The target is a CheW-like domain-containing protein from Cyanophyceae, and the sequence shown may be a single domain of it.

Target sequence: MPLLSPLRLRRLARQEQLRNRQTLITFQLGSYCFGLPVDRARRVFSWAEFQLAQEGGPQLLDTGRLLLGRGIPFQPEGVILLQPGSSEDGLSDQIDNPETGALPIPTQPLLRRLPSSQLQPLPSRYAAQARQRGIVQWIPPVEGQLPLLVFDPHLWPACS

The site is built mainly from strands, which carry Thr23 and Ile25, Ala41 to Ser46, and Leu110 to Arg113, with the loop residues Gln108 and Pro109 alongside. The binder is a 92-residue minibinder that meets this surface with its second helix, its fourth strand and nearby loops.

Starting binder sequence: MSIEKVDENTWIYRLDGKEVLRIILKDGTVTIERIEPVEPSMSSEELLEELKKAVKEAFADEGFSEKEGEFLAYQILFYQQEMAEELRRARQ

Backbone model:
């Protein structure tokens, strides 16, 4: 292979890095950082904004129950309005469908663009429980940092 | 209103000629620092649409998708409106 210039190599590496990343909306809850793929969110509100816009709007979900299996009290700072699933199912279905609701969060959401290679599958011993909560990937905790758990609301059990 | 890049990792959001927020992109993470609260003269929805346009232009070279740019506009709006609310309360 012919030798490429340093400038061209840097541009090619940057282009590859941009193609091979995942963008998450992150927030903290309990002892974990959670990440939602950005394409799973329609919009984010501050808590104050959501309360002003709340007239016949989407039902608030129980974030702790959905992500940790138990209710966790917190004062919401923001709300993520979730992207509905397929157009046939998500647009006309009941408000009680979890992937179409509004997810209150206790911290300001942060945009994080991560190399896909940093996200690992969960250990097999946790896979069944994690799938019930829609958790598909993680970054394990390292030296005083919280683990990052990536979740997909489209994998939450449907309400019937 | 404007969003202008001022160094490799930093942009300044201005409203009515005042610097309101500093937007920092480092290691893939966008963080926002407060500078000065300003009461906007337009509604939140109008401001959001202007922010979407400004973010698209100001971050054009950063490879943001349309969804990523929209979220950044929401993140900026979040801080702008919190600071404006604090300003209103301080004037009462």

All structures and outcomes here come from computation, not from measured binding. Each mutant is made from the running best and compared with it.

One would expect the T29K and E68T double mutant to bind far more weakly than the starting design. On the binder's fourth strand, Thr29 lies against target Arg112, whereas Lys29 meets Leu110. On the second helix, Glu68 forms a salt bridge with target Arg21 and a hydrogen bond with Thr23, and the shorter, neutral Thr68 loses both. The binder also shifts position. Losing these polar anchors is a plausible cause, but the effects of the two mutations cannot be separated.

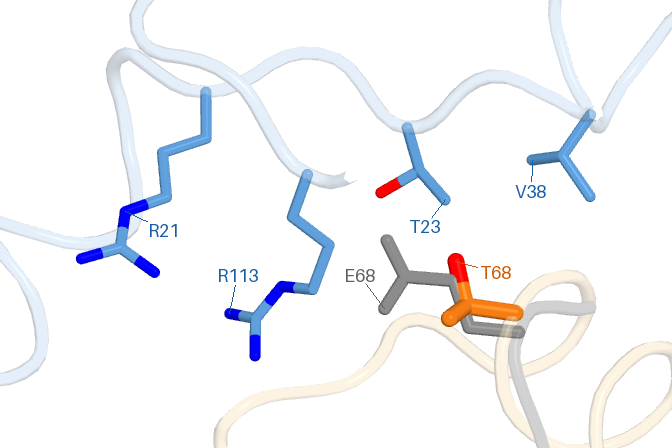
E68T is shown near target Arg21, Thr23, Val38 and Arg113, with the old side chain gray, the new one orange and target residues blue. Each close-up shows one of several predicted models, with close polar atoms joined by dashes; the description keeps to bonds found in a majority of the models.

When Q75T is applied, the predicted interaction weakens. Binder Gln75, on the second helix, only brushes target Pro109, Leu110 and Leu111, and Thr75 is similarly marginal near Val44 and Pro109. The contacts explain little, although a β-branched residue may suit the helix less well.

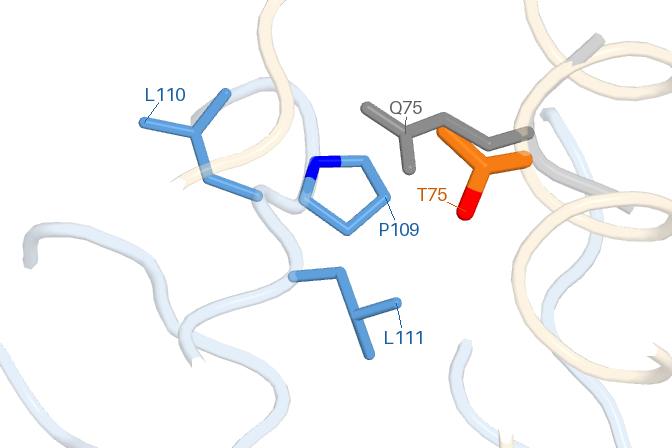
Q75T is shown beside target Pro109, Leu110 and Leu111.

E85R is flagged as probably tighter than the running best in the prediction. Binder Glu85, late in the second helix, has no stable contact, while the longer Arg85 reaches target Ala48. Reversing the charge may also suit the neighboring target Glu49, though no salt bridge appears. E85R is carried forward.

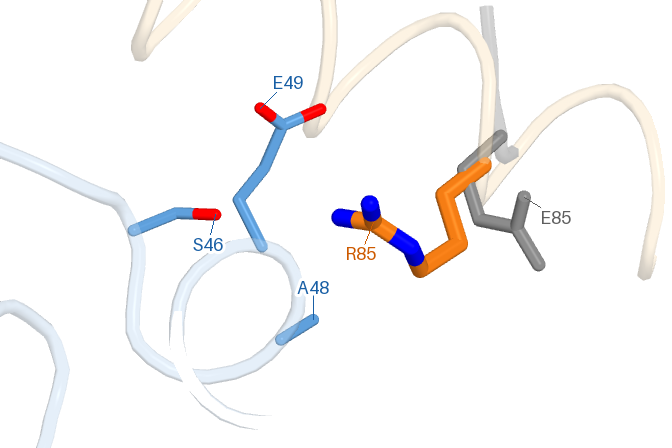
E85R is shown with target Ser46, Ala48 and Glu49.

The F71Y mutant is expected to bind more weakly than the running best. Binder Phe71, on the second helix, sits in a hydrophobic patch formed by target Ile25, Val44, Pro109 and Leu111. Tyr71 trades Pro109 for Val38, and binder Gln75 gains a hydrogen bond to the Pro109 backbone. The likely cost is placing a hydroxyl in nonpolar surroundings without a partner.

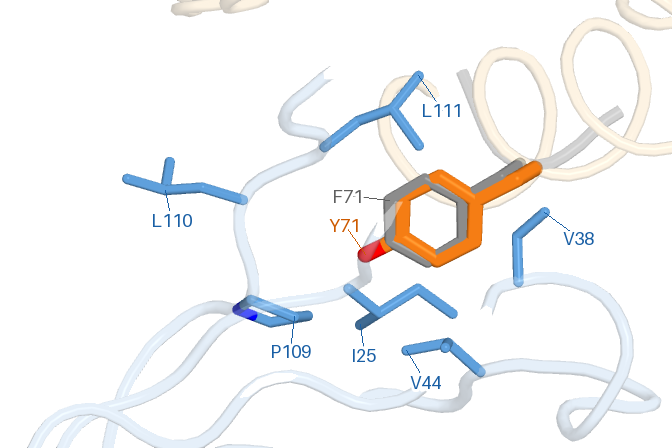
F71Y is shown among target Ile25, Val38, Val44, Pro109, Leu110 and Leu111.

With K67D, modelled binding weakens. Binder Lys67, early in the second helix, lies along target Asp39 and donates a hydrogen bond to the Ala41 backbone. Asp67 is shorter, cannot act as that donor, and contacts only Val38. Elsewhere, binder Glu68 gains a salt bridge with target Arg113, while binder Phe78 loses touch with Glu77.

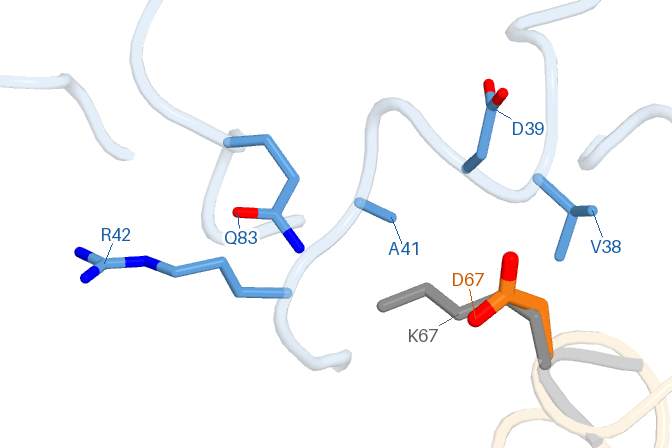
K67D is shown near target Val38, Asp39, Ala41, Arg42 and Gln83.

E82D is predicted to be about level with the running best. Binder Glu82, on the second helix, hydrogen-bonds to target Ser46, whereas the shorter Asp82 merely grazes Gln108. The Ser46 bond therefore seems dispensable, and Glu82 stays for lack of a gain.

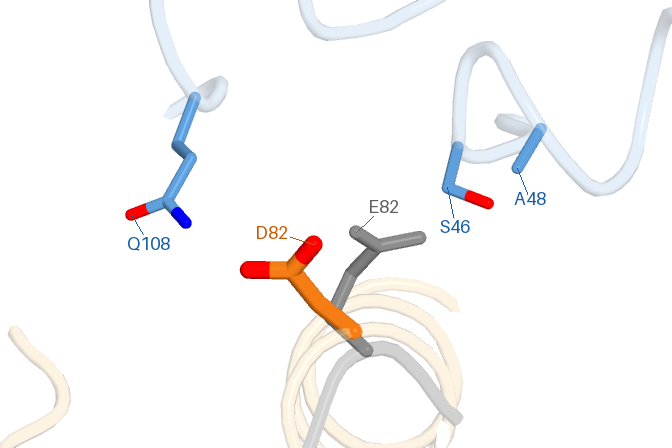
E82D is shown with target Ser46, Ala48 and Gln108.

One would expect the K67A mutant to bind far more weakly than the running best. Binder Ala67 gives up the contacts with target Asp39 and Ala41 and scarcely reaches Val38. Binder Phe78 again leaves target Glu77, and new bonds from binder Glu68 and Gln75 do not compensate. Since neutral alanine fares even worse than aspartate, the loss of lysine's reach and amino group is a likelier explanation for both results than charge repulsion.

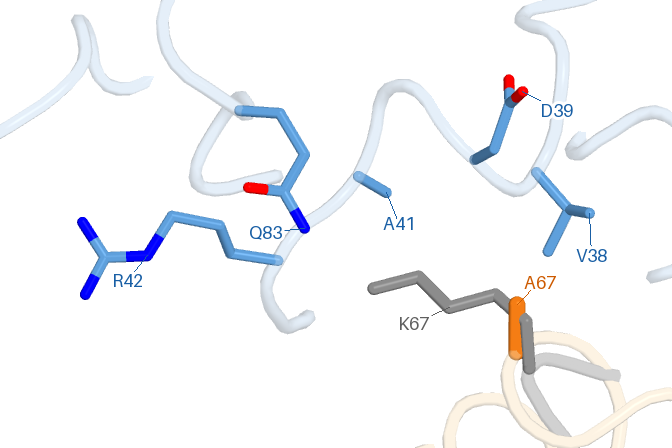
K67A is shown near target Val38, Asp39, Ala41, Arg42 and Gln83.

When E62Q is applied, predicted binding stays essentially unchanged. This binder loop residue bonds to target Arg113 through its backbone, which glutamine does equally well, so its charge appears to matter little. Binder Thr29 loses contact with target Arg112 at no evident cost. Glu62 is retained.

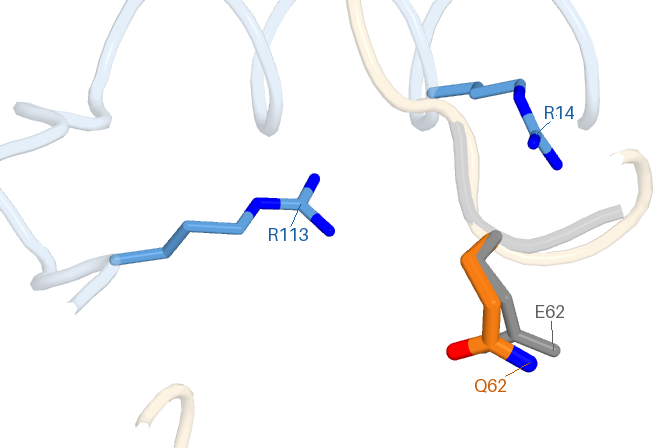
E62Q is shown with target Arg14 and Arg113.

G28V comes out of the modelling as probably looser than the running best. Binder Gly28, in the loop before the fourth strand, forms a main-chain hydrogen bond with target Arg113. Val28 keeps it and adds contact with Arg113 and Leu114, while binder Gln81 gains a bond to target Glu49. These gains do not explain the decline; the loop may need a backbone conformation that glycine adopts more easily.

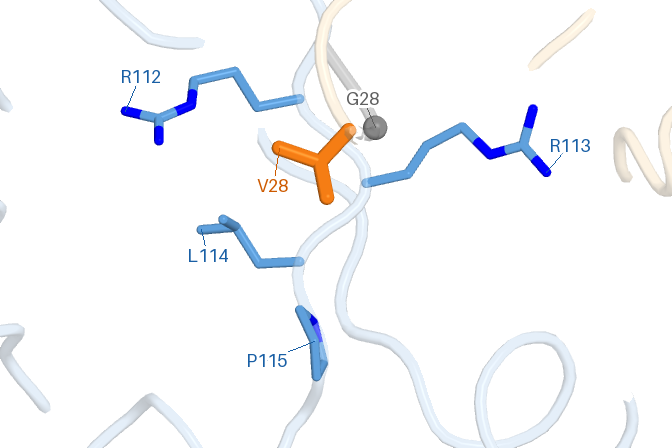
G28V is shown beside target Arg112, Arg113, Leu114 and Pro115.

The A60E mutant is expected to bind about as tightly as the running best. Neither side chain at this binder loop position makes lasting contact with the target, which probably accounts for the tolerance. Binder Phe71 exchanges target Pro109 and Leu111 for Ala41 and Arg43, with no net effect. Ala60 is retained.

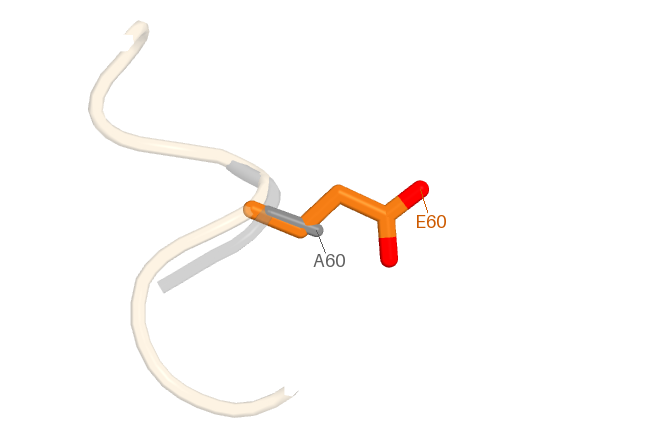
A60E is shown with no target residue close enough to be drawn.

When V30Q and E82Q are applied together, predicted binding strengthens. On the fourth strand, binder Val30 rests against target Leu111 and pairs with it main chain to main chain. Gln30 keeps the nonpolar contact and also hydrogen-bonds to the Leu111 backbone. Binder Gln82 bonds to target Glu77 in place of Ser46, a pairing open to an amide but unfavorable for another carboxylate. Binder Gln75 gains a bond to the target Pro109 backbone as Phe71 loses contact with that residue. Neither mutation can be credited alone, and both are carried forward.

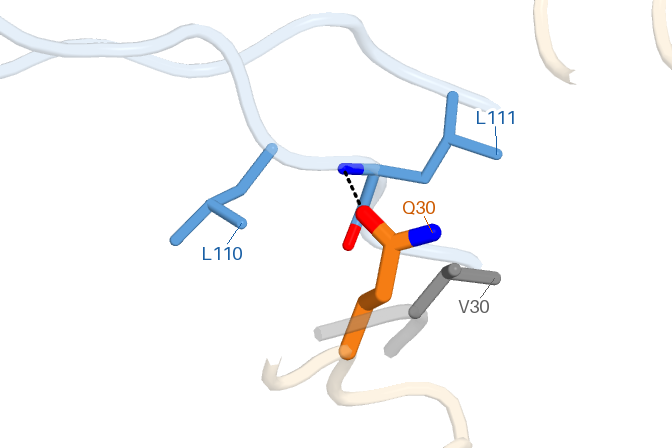
V30Q is shown beside target Leu110 and Leu111.

The F64W and Q75H double mutant is flagged as probably far looser in the prediction. In the loop before the second helix, binder Trp64 keeps the contact of Phe64 with target Arg113 and adds Leu111. Binder His75 preserves the Pro109 backbone bond and presses against Pro109 and Leu110. However, binder Gln30 loses its bond to target Leu111, Phe71 loses its contact there, and Gln82 lets go of Glu77. The bulkier rings may crowd their neighbors, but which is responsible remains unresolved.

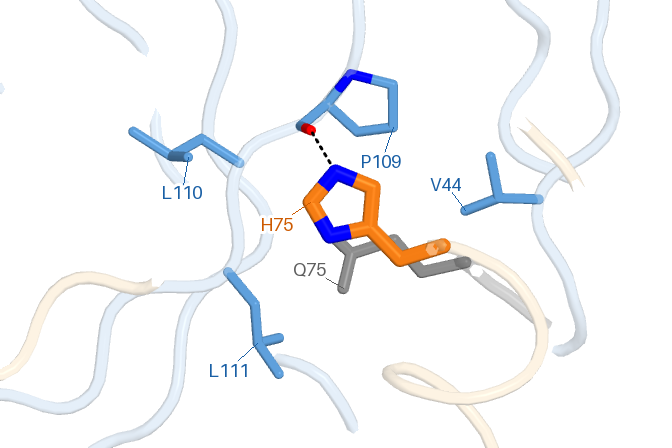
Q75H is shown with target Val44, Pro109, Leu110 and Leu111.

One would expect the L25R mutant to bind far more weakly than the running best. Binder Leu25, on the third strand, only skims target Arg113, and Arg25 puts a second positive charge close to it. Repulsion is the likely cause. Binder Gln30 also loses its bond to the target Leu111 backbone, and Gln81 its contact with Glu49.

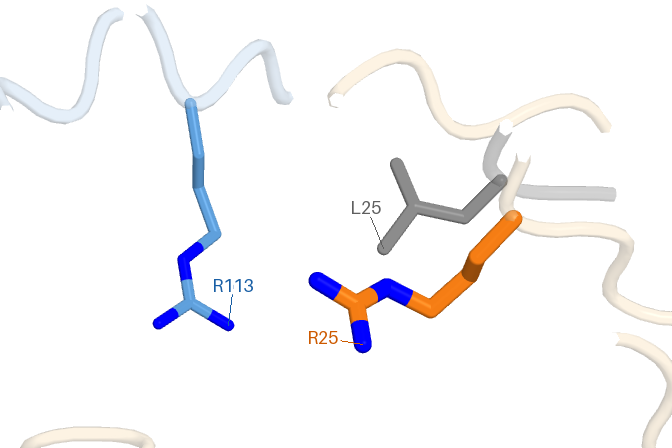
L25R is shown next to target Arg113.

With Y74W, modelled binding strengthens. Binder Tyr74, on the second helix, contacts only target Arg43 in the running best, whereas Trp74 spreads across Ala41, Arg42, Arg43 and Val44. The broad indole ring seems well suited to covering this strand. Binder Phe64 and Phe71 regain target Leu111 and Pro109, respectively, and Glu68 forms a salt bridge with Arg113. Y74W is carried forward.

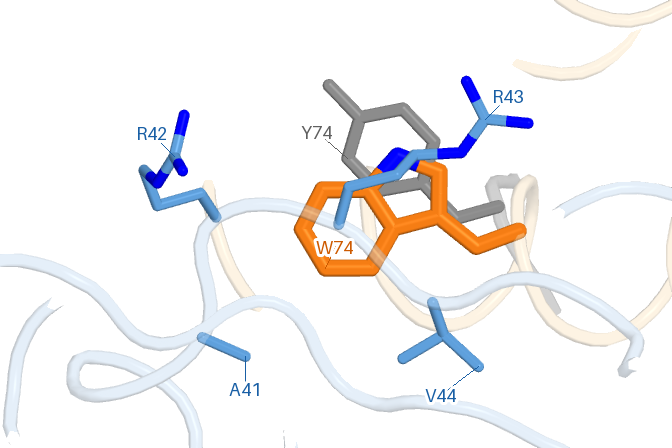
Y74W is shown against target Ala41, Arg42, Arg43 and Val44.

F64H is predicted to be practically indistinguishable from the running best. Binder Phe64 lies against target Leu111 and Arg113, while His64 gives up Leu111 and adds a hydrogen bond to Arg113. The polar gain may offset the hydrophobic loss, and Phe64 is retained.

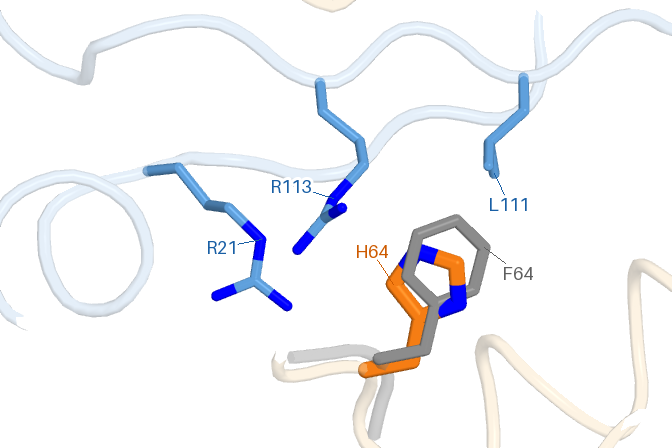
F64H is shown with target Arg21, Leu111 and Arg113.

The best design overall carries V30Q, Y74W, E82Q and E85R. It is predicted to bind far better than the starting design, with a confidently modelled interface, although Arg85 is not among its stable contacts.

Final binder sequence: MSIEKVDENTWIYRLDGKEVLRIILKDGTQTIERIEPVEPSMSSEELLEELKKAVKEAFADEGFSEKEGEFLAWQILFYQQQMARELRRARQ

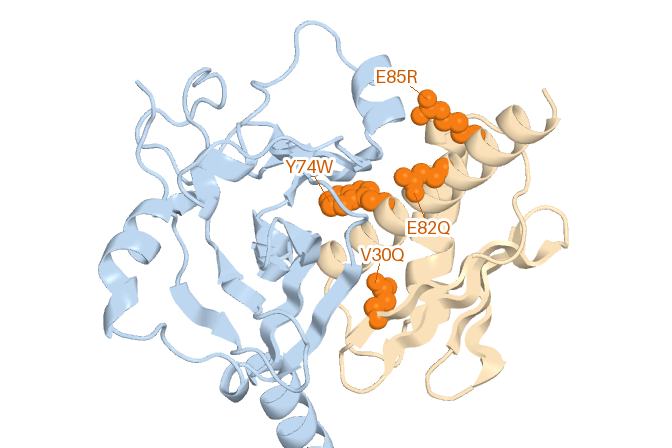
The final complex is shown with the target pale blue, the binder pale orange and the side chains that differ from the start as orange spheres.

The predictions favor a binder whose second helix presents an aromatic core: Phe71 in the hydrophobic patch around target Ile25, Val44 and Leu111, and Trp74 across target Ala41 to Val44. Binder Phe78 and Tyr79 extend this face toward target Phe45 and Gln108, though neither is tested by mutation. Long polar side chains surround the core, with binder Lys67 and Gln75 reaching the target backbone at Ala41 and Pro109, and Glu68 engaging Thr23 and Arg113. Glutamines at binder positions 30 and 82 are favored as a pair, and arginine is preferred to glutamate at 85. Binder positions 60 and 62 tolerate the changes tried, and 64 accepts phenylalanine or histidine. The predictions disfavor shortening Lys67 or Gln75, adding a hydroxyl to Phe71, replacing Gly28 with valine, enlarging positions 64 and 75 together, combining T29K with E68T, and placing a positive charge at binder position 25, beside target Arg113.